A loop tyrosine, flanked by an aspartate and a phenylalanine, is the landmark of this site on the bacterial molybdopterin synthase sulfur carrier subunit. The binder is an antibody Fv.

Target: MNINVLYFASLADEANCQQEQVTLAPDTSLAQLYEQLRDKHHFSRPQADLRVAVNDYFAKWDDPINDGDSVVFITPVAGG

Starting design: VH: QVQLQQSDAELVKPGASVKISCKASGYTFIGRHMHWAKQKPEQGLEWIGYINLKDDATKYNEKFKGKATLTADKSSSTAYMQLNSLTSEDSAVYFCKRGLLSHWGQGTTLTVSS VL: DIQMTQSPASLSVSVGETVTITCRASENVGIDLAWYQQKQGKSPQLLVYAADFLADGVPSRFSGSGSGTQYSLKINSLQSEDFGSYYCQHDTKYGSTFGGGTRLEIK

Structure prediction before any mutation:
């Protein structure tokens, strides 16, 4: 399945982009997605520091991901 | 920078319709929601509804079903709210706001006057 | 469908005091709760999102707390620029509602 990931604040800086198309295996969880992207981009923040949203709704980390979803990882923002 | 620029103030007659615009910049418009709110002078905020900017799906406050219609033009990153069958009760400031990590438009004043 | 009961409706306080504003949801809204500040004649501005995350540029004297059906915004050591109106909002896939608002005035 193909999804769009949106990055804000420090995650956007660390990924060096504001968004990214990602291809996932079926049944990949939001938690697994974050860990894959954390490994890829060397994100400093663990999952426990974050909130996750799917299609502009807050989601649980074990919620399903569907083809074409927009996924956003939301950090505590400390500036600009 | 995230910006939501709303259209200018409107003065309209009862029974008319008006279409208020909200042009977004500084973020990815598609895949987000755009919310609309109403505020009468010295009163609180009322949620009107939102539009999902990926698939144009809408959700409305029951109070505003039939009154408000939400649309968007993805090519111009602009959301729209049409208000129908205007009465003096519709005179208010109307705001657009981005869903999560909210930014607000500057507001559009609507005056319905005979 | 979800009702948001915000209290108090108004509050008269002095600079330096600590203020707590509450929102109670008729149903569980989880972390789908934001707080906004609105100064007279201006658009609202985000203070808190996801119930307890401070928005960018918001002073640390502001804090959000709560989950489920009960949420609070706390302002420690109130400053003159904090006077104005405050609103909570829930925003779930089932819809959204604003609280009735709290007008915070100088005593």
């Amino acid at each position: 399945m193909n999804i769009n990931v949106l990055y804000f604040a420090s995650l956007a800086d660390e990924a060096n982009c504001q968004q990214e198309q990602v291809t996932l295996a079926p049944d990949t969880s939001l938690a697994q997605l974050y860990e894959q992207l954390r490994d890829k981009h060397h994100f400093s923040r663990p999952q426990a520091d974050l909130r996750v949203a799917v299609n502009d709704y807050f989601a649980k980390w074990d919620d399903p991901i569907n083809d074409g979803d927009s996924v956003v990882f939301i950090t505590p923002v400390a500036g600009g | 920078q995230v910006q939501l620029q709303q259209s200018d103030a409107e003065l309209v007659k009862p029974g008319a319709s008006v279409k208020i615009s909200c042009k977004a910049s500084g973020y990815t418009f598609i895949g987000r929601h755009m919310h609309w709110a109403k505020q009468k002078p010295e009163q609180g905020l009322e949620w009107i509804g939102y539009i999902n900017l990926k698939d144009d799906a809408t959700k409305y406050n029951e109070k505003f079903k039939g009154k408000a219609t939400l649309t968007a033009d993805k090519s111009s990153s602009t959301a729209y709210m049409q208000l129908n069958s205007l009465t003096s009760e519709d005179s208010a400031v109307y705001f657009c706001k981005r869903g999560l990590l909210s930014h607000w438009g500057q507001g559009t004043t609507l005056t319905v006057s005979s | 469908d979800i009702q948001m009961t915000q209290s108090p409706a108004s509050l008269s306080v002095s600079v330096g005091e600590t203020v707590t504003i509450t929102c109670r949801a008729s149903e569980n809204v989880g972390i789908d709760l934001a707080w906004y500040q609105q100064k007279q004649g201006k658009s609202p501005q985000l203070l808190v999102y996801a119930a307890d995350f401070l928005a960018d540029g918001v002073p640390s004297r502001f804090s959000g707390s709560g989950s489920g059906t009960q949420y609070s915004l706390k302002i420690n050591s109130l400053q003159s620029e904090d006077f104005g109106s405050y609103y909570c909002q829930h925003d779930t896939k089932y819809g959204s509602t604003f609280g009735g608002g709290t007008r915070l005035e100088i005593k």

The structures are modelled, and every outcome is a prediction drawn from them, not a measurement. Numbering runs sequentially along each chain, not by an antibody scheme. Binder residues are marked VH or VL, and unmarked residues are the target's.

At the outset, VH faces the loop residues Asp56 and Tyr57, both chains meet Phe58, and VL covers Arg51 and the stretch from Ile74 to Val77. Each variant is built on the current lead and compared with it.

What does VH Arg32Ser/Tyr50Glu/Leu101Tyr do? Predicted binding is about the same. In CDR-H1, serine trades a salt bridge to Asp56 for a hydrogen bond. In CDR-H2, glutamate keeps the hydrogen bond to Tyr57 but not the packing, while the CDR-H3 tyrosine reaches Val77 instead of Phe8. The starting design remains the lead.

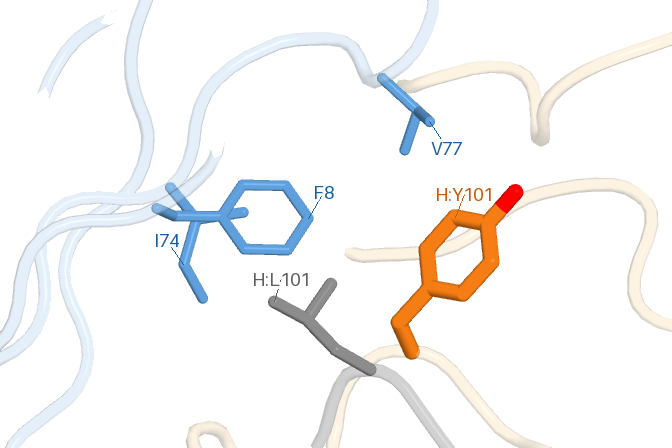
VH Leu101Tyr near Phe8, Ile74 and Val77, with the old side chain gray, the new one orange and target residues blue. Dashes in these pictures mark polar contacts in a single prediction; the text counts only contacts that most of the models share.

How does VL Phe53Met/Asp56Tyr/Thr92Ile fare? It is less likely to bind, by the model, and is dropped. No reliable pose emerges, so the new contacts are unknown. One possible cost is the CDR-L2 phenylalanine, whose ring lies against Arg51, Thr75 and Pro76 in the lead.

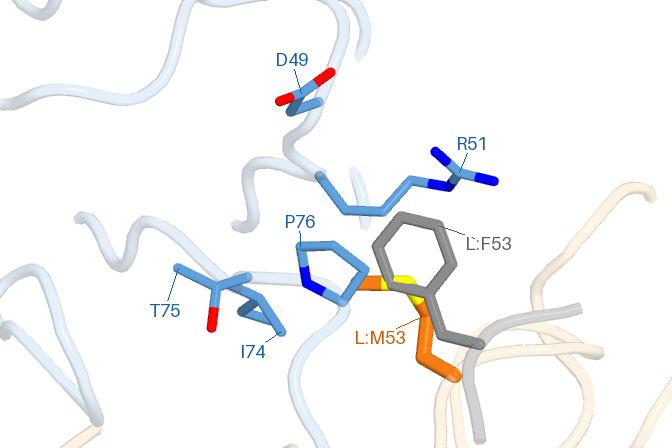
VL Phe53Met with Arg51 and Ile74 to Pro76.

What about VL Ile31Val/Ala51Ser? The modelled interaction is essentially unchanged, and the lead stands. The shorter CDR-L1 valine keeps Phe58 but loses Arg51, and VL position 51 has no steady contact either way.

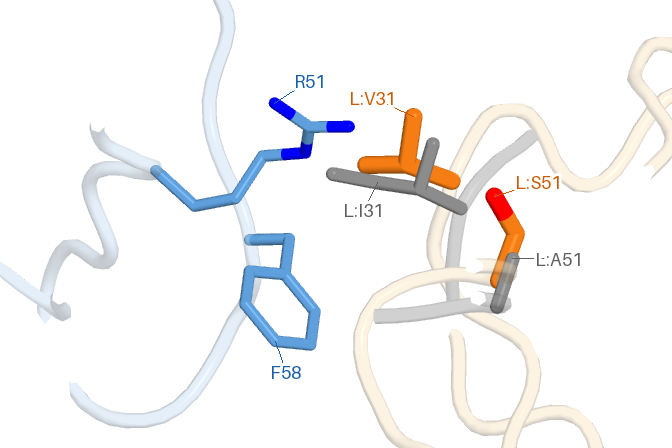
VL Ile31Val/Ala51Ser beside Arg51 and Phe58.

What happens when VH Tyr50Glu joins VL Ile31Val? The pair is predicted to improve binding and becomes the lead. The glutamate keeps both packing and a hydrogen bond with Tyr57, which gains hydrogen bonds from VH His33 and VH Lys59. The valine only grazes Arg51 and Phe58. A richer polar network around Tyr57 may explain the gain, though neither change is tested alone.

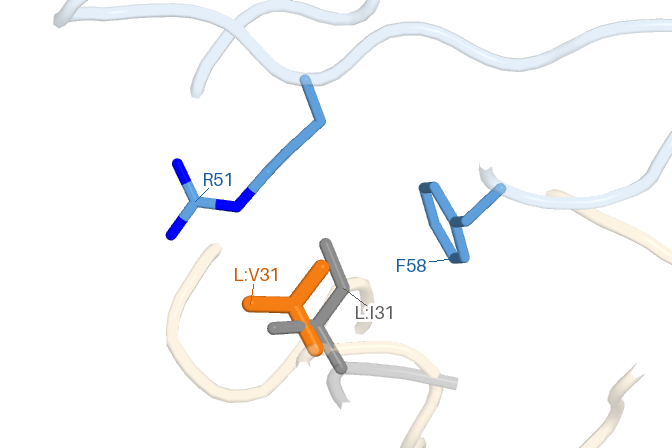
VL Ile31Val beside Arg51 and Phe58.

Where does VH His33Asp with VL Tyr49Phe take the design? The modelled interaction gets weaker, so both are discarded. The aspartate still bonds to Tyr57, but sets a negative charge beside Asp56, and VH Arg32 loses its salt bridge there. The framework phenylalanine meets Phe58 and Ile74 but lacks the hydroxyl for bonding to the Thr75 backbone. Repulsion and the lost bonds could both contribute.

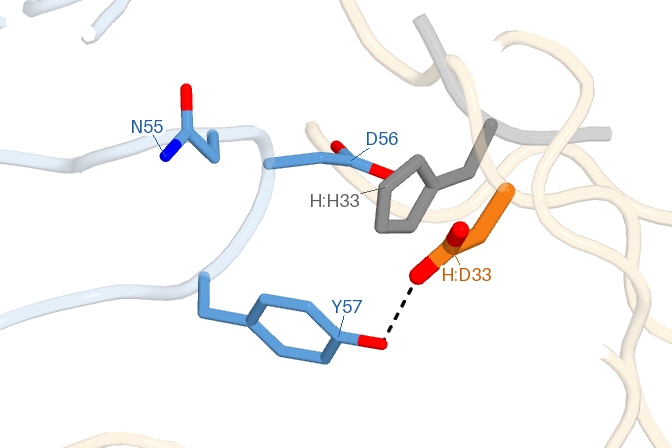
VH His33Asp with Asn55, Asp56 and Tyr57.

What comes of VH Leu100Phe with VL Ala50Ile? They are predicted to destabilize the complex severely, leaving no trustworthy pose, and are not kept. Both original residues rest against Phe58, the leucine also meeting Asp56 and Tyr57, and the alanine Arg51. Larger side chains may crowd this area.

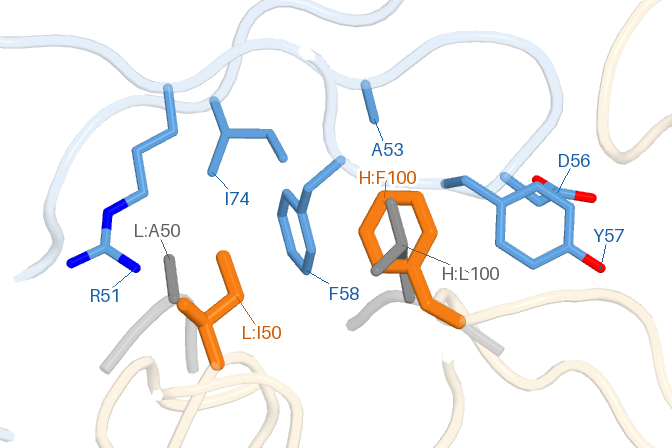
VH Leu100Phe and VL Ala50Ile around Arg51, Asp56 and Phe58.

How does the interface respond to VH Gly99Phe/Leu100His with VL Ala50Tyr? This variant is predicted to bind more weakly and is set aside. All three new rings reach Phe58, and the tyrosine bonds to the Ala59 backbone. However, the pose shifts and the salt bridge from VH Arg32 to Asp56 breaks, suggesting that the bulk displaces existing contacts.

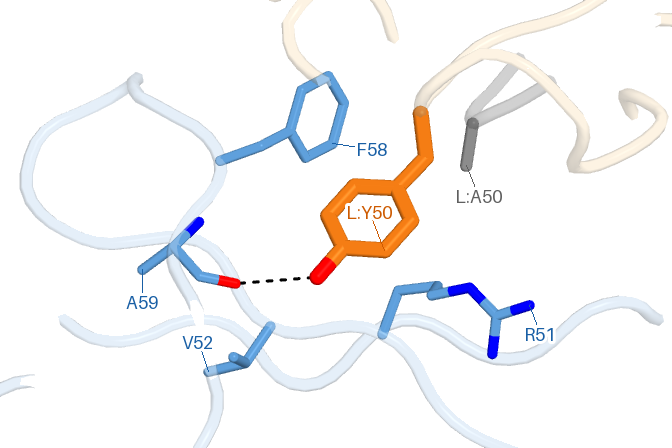
VL Ala50Tyr with Arg51, Phe58 and Ala59.

What if CDR-L2 carries VL Asp52Leu/Asp56Leu? Binding is far less likely, by the model, which finds no dependable pose, and the lead holds. VL Asp56 only brushes Val77 and Ala78, but VL Asp52 forms a salt bridge with Arg51. Leucine cannot replace that pairing, a plausible cause of the loss.

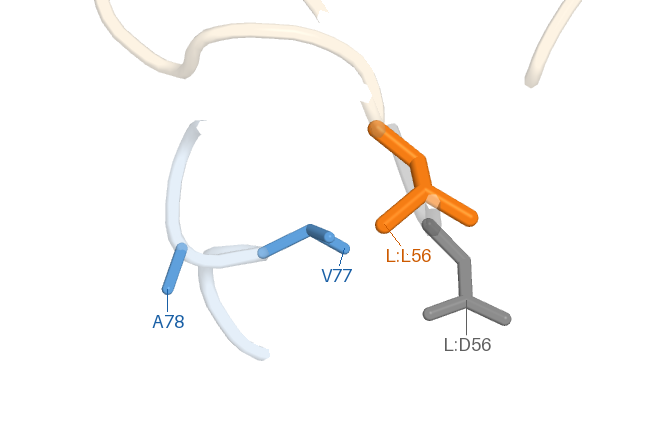
VL Asp56Leu near Val77 and Ala78.

And VH His33Leu/Arg98His with VL Phe53Pro? The combination is predicted to impair binding and is rejected. Leucine keeps the packing with Asp56 and Tyr57 but cannot hydrogen-bond through its side chain, and the new histidine hardly reaches Asp56. Proline gives up the ring's contacts with Leu50, Arg51, Thr75 and Pro76. The pose moves, and a new salt bridge from VH Lys54 to Asp69 apparently fails to compensate.

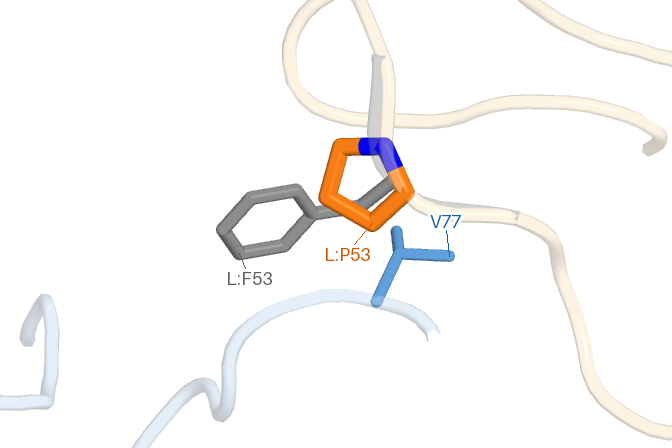
VL Phe53Pro near Val77, with the old binder laid onto the new pose.

What follows from VH Arg32Ser/Leu101Tyr with VL Asp32Ser? The modelled interaction gets stronger, making this the lead. VH Ser32 holds Asp56 through side chain and backbone, the tyrosine leaves Phe8 for Ile74 and Val77, and VH Ile30 picks up Phe8. VL Ser32 swaps packing against Phe58 for a bond to its backbone. Both VH changes appeared in an earlier neutral variant, so the VL changes may matter, alone or in concert with them.

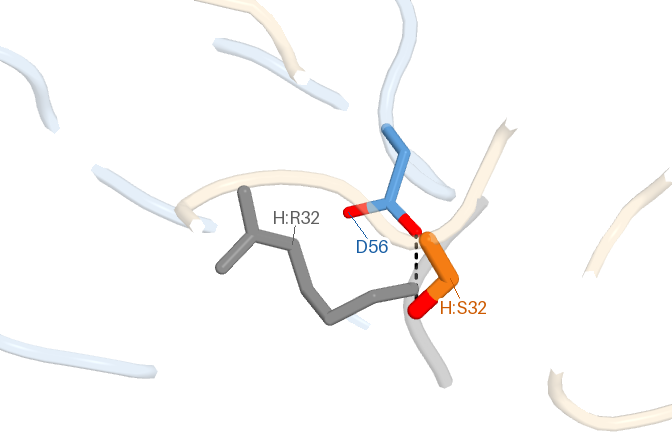
VH Arg32Ser beside Asp56.

What is the effect of VH Met34Phe with VL Gly30Tyr? The variant is predicted to bind more tightly and takes over as lead. VH position 34 stays clear of the target, while the CDR-L1 tyrosine lies against Lys60, which glycine did not reach. Aromatic rings suit lysine's long carbon chain. Hydrogen bonds also appear from VH His33 to Asp56 and VH Lys54 to Ser70, although VL Ser32 loses its bond to Phe58.

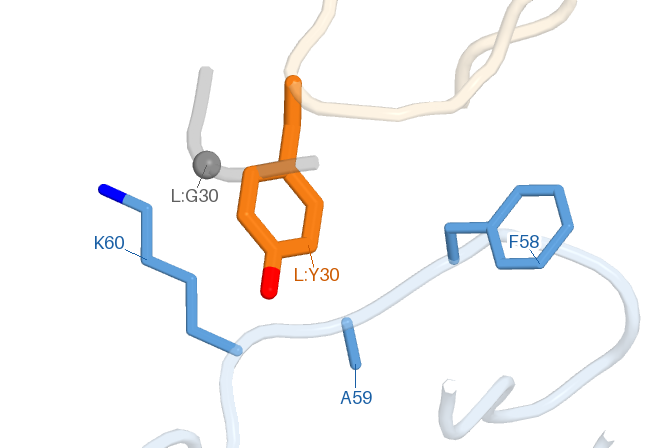
VL Gly30Tyr with Phe58, Ala59 and Lys60.

How does VH His33Phe/Tyr101Met compare? By the model, it is less likely to bind, so the lead is unchanged. Phenylalanine preserves the packing with Asp56 and Tyr57 but neither hydrogen bond. Methionine loses Phe8 and Val77 and just skims Ile74. Either loss could be responsible.

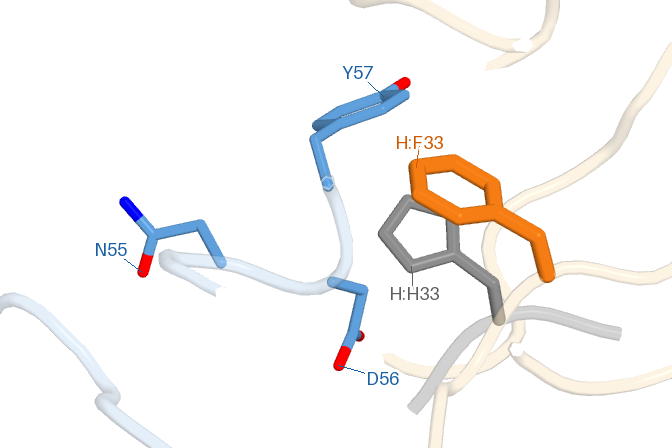
VH His33Phe with Asn55, Asp56 and Tyr57.

What do VH Tyr27Phe/Leu100Tyr and VL Tyr49Leu bring? The modelled interaction gets much weaker, and none is retained. VH position 27 loses only a faint touch on Gln18. VH Tyr100 extends to Ala53, Val72 and Ile74 and bonds to Asp56, but VH Ser32 and VH His33 lose their bonds to that aspartate. VL Leu49 meets Phe58, abandoning Phe8, Ile74 and the backbone bonds to Thr75 and Val77. The added packing seems a poor exchange.

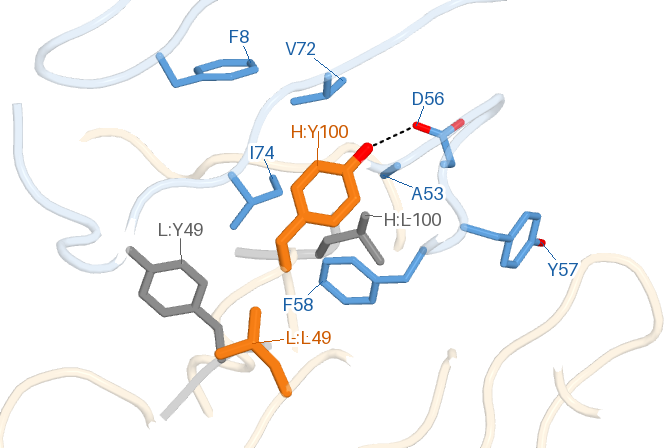
VH Leu100Tyr and VL Tyr49Leu among Phe8, Asp56, Phe58 and Ile74.

What happens with VH Gly31Arg and VL Tyr30Met? They are predicted to impair binding sharply and go no further. Arginine makes only glancing contact with Asp56 and Ser70, and its neighbours lose hydrogen bonds to Asp56 and Tyr57. Methionine lets go of Lys60, consistent with a ring being useful there.

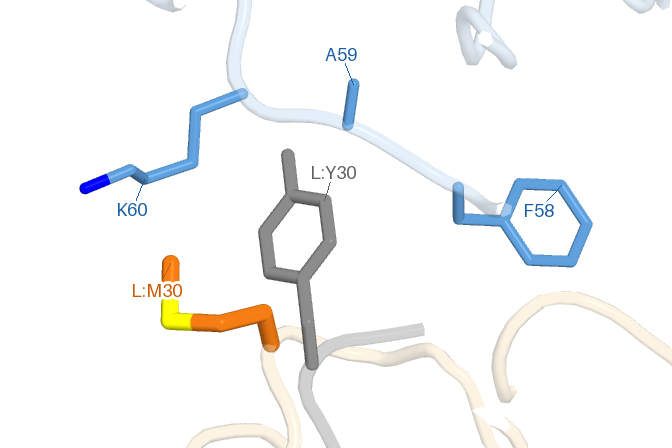
VL Tyr30Met with Phe58, Ala59 and Lys60.

What about VL Asp56Asn/Thr92Ile? Predicted binding is much weaker, and the lead stays. Asparagine still meets Val77, and the CDR-L3 isoleucine grazes Tyr57 as threonine did. VL Val31 and VH Tyr101 lose some packing, but the contacts do not readily explain so large a drop.

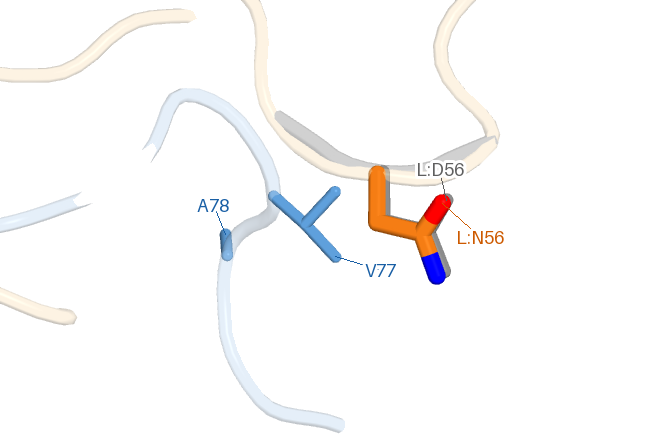
VL Asp56Asn near Val77 and Ala78, with the old binder laid onto the new pose.

How does VH Phe29Tyr fare with VL Tyr49Pro/Phe53Met? The set is predicted to destabilize the complex greatly and is discarded. VH position 29 loses a marginal contact with Leu6, and methionine retains the phenylalanine's partners. Proline forfeits Phe8, Ile74 and both backbone bonds, making it the likeliest cause.

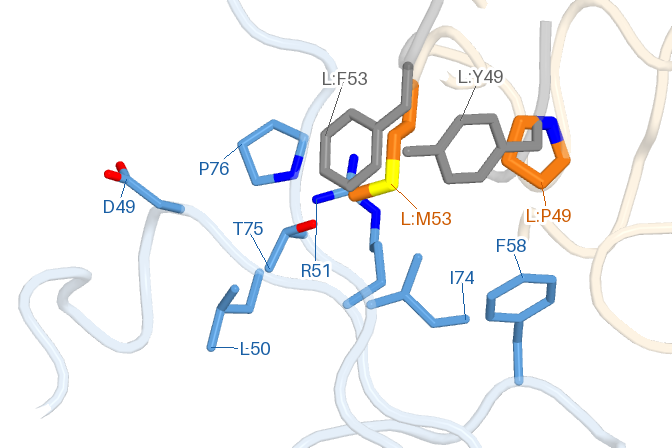
VL Tyr49Pro/Phe53Met with Arg51, Phe58 and Ile74 to Pro76.

What does VL Ser32Thr/Lys93Gln do? It is far less likely to bind, by the model, and is not adopted. Threonine loses a slight contact with Phe58, and glutamine scarcely reaches the Tyr57 that lysine lay against. VL Tyr49 also loses Phe8 and its bond to Val77, so the disturbance may spread across the interface.

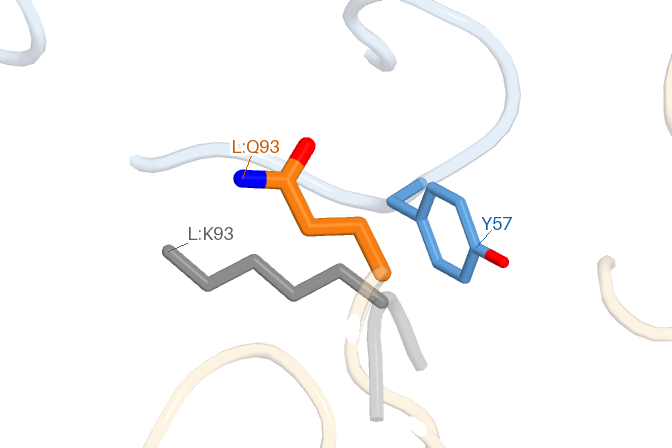
VL Lys93Gln beside Tyr57.

And VH Phe29Leu/Gly31Ser with VL Val29Ile? These are predicted to stabilize the complex and are carried forward. Neither position 29 now contacts the target steadily, and the serine brushes Asp56 as glycine did. Direct contacts do not explain the gain, which might come from how the loops are supported.

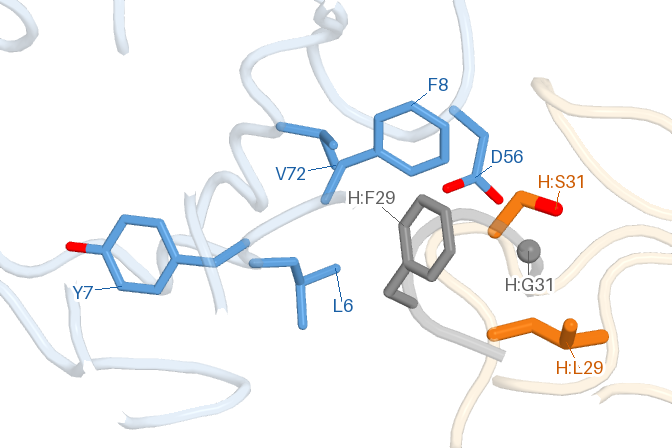
VH Phe29Leu/Gly31Ser near Leu6, Phe8 and Asp56.

That variant is the best overall, predicted to bind far more tightly than the start, with a confidently modelled interface. It carries VH Phe29Leu/Gly31Ser/Arg32Ser/Met34Phe/Tyr50Glu/Leu101Tyr and VL Val29Ile/Gly30Tyr/Ile31Val/Asp32Ser.

Final design: VH: QVQLQQSDAELVKPGASVKISCKASGYTLISSHFHWAKQKPEQGLEWIGEINLKDDATKYNEKFKGKATLTADKSSSTAYMQLNSLTSEDSAVYFCKRGLYSHWGQGTTLTVSS VL: DIQMTQSPASLSVSVGETVTITCRASENIYVSLAWYQQKQGKSPQLLVYAADFLADGVPSRFSGSGSGTQYSLKINSLQSEDFGSYYCQHDTKYGSTFGGGTRLEIK

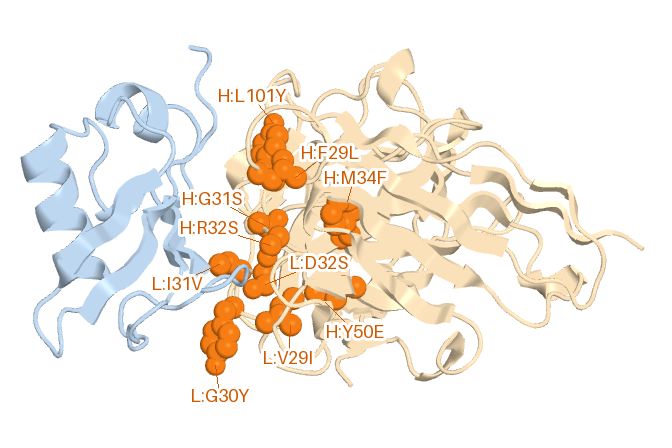
The whole final complex, with the target pale blue, the binder pale orange and side chains that differ from the start as orange spheres.

Since every variant combines changes, the preferences at single positions are inferences. Around Asp56 and Tyr57, the predictions favor hydrogen-bonding partners, namely VH Ser32, His33, Glu50 and Lys59, with VL Lys93 alongside the tyrosine. Against Phe58 they favor the modest aliphatic side chains of VH Leu100 and VL Ala50. Arg51 suits an acid, VL Asp52, with VL Phe53 nearby. Tyrosines at VL 49 and VH 101 cover Phe8 and Val77, the first also bonding to the backbone, and VL Tyr30 reaches Lys60.

The predictions argue against acidic or nonpolar replacements for VH His33, extra bulk at VH 100 or VL 50, and removing the VL Tyr49 hydroxyl or the CDR-L2 aspartates.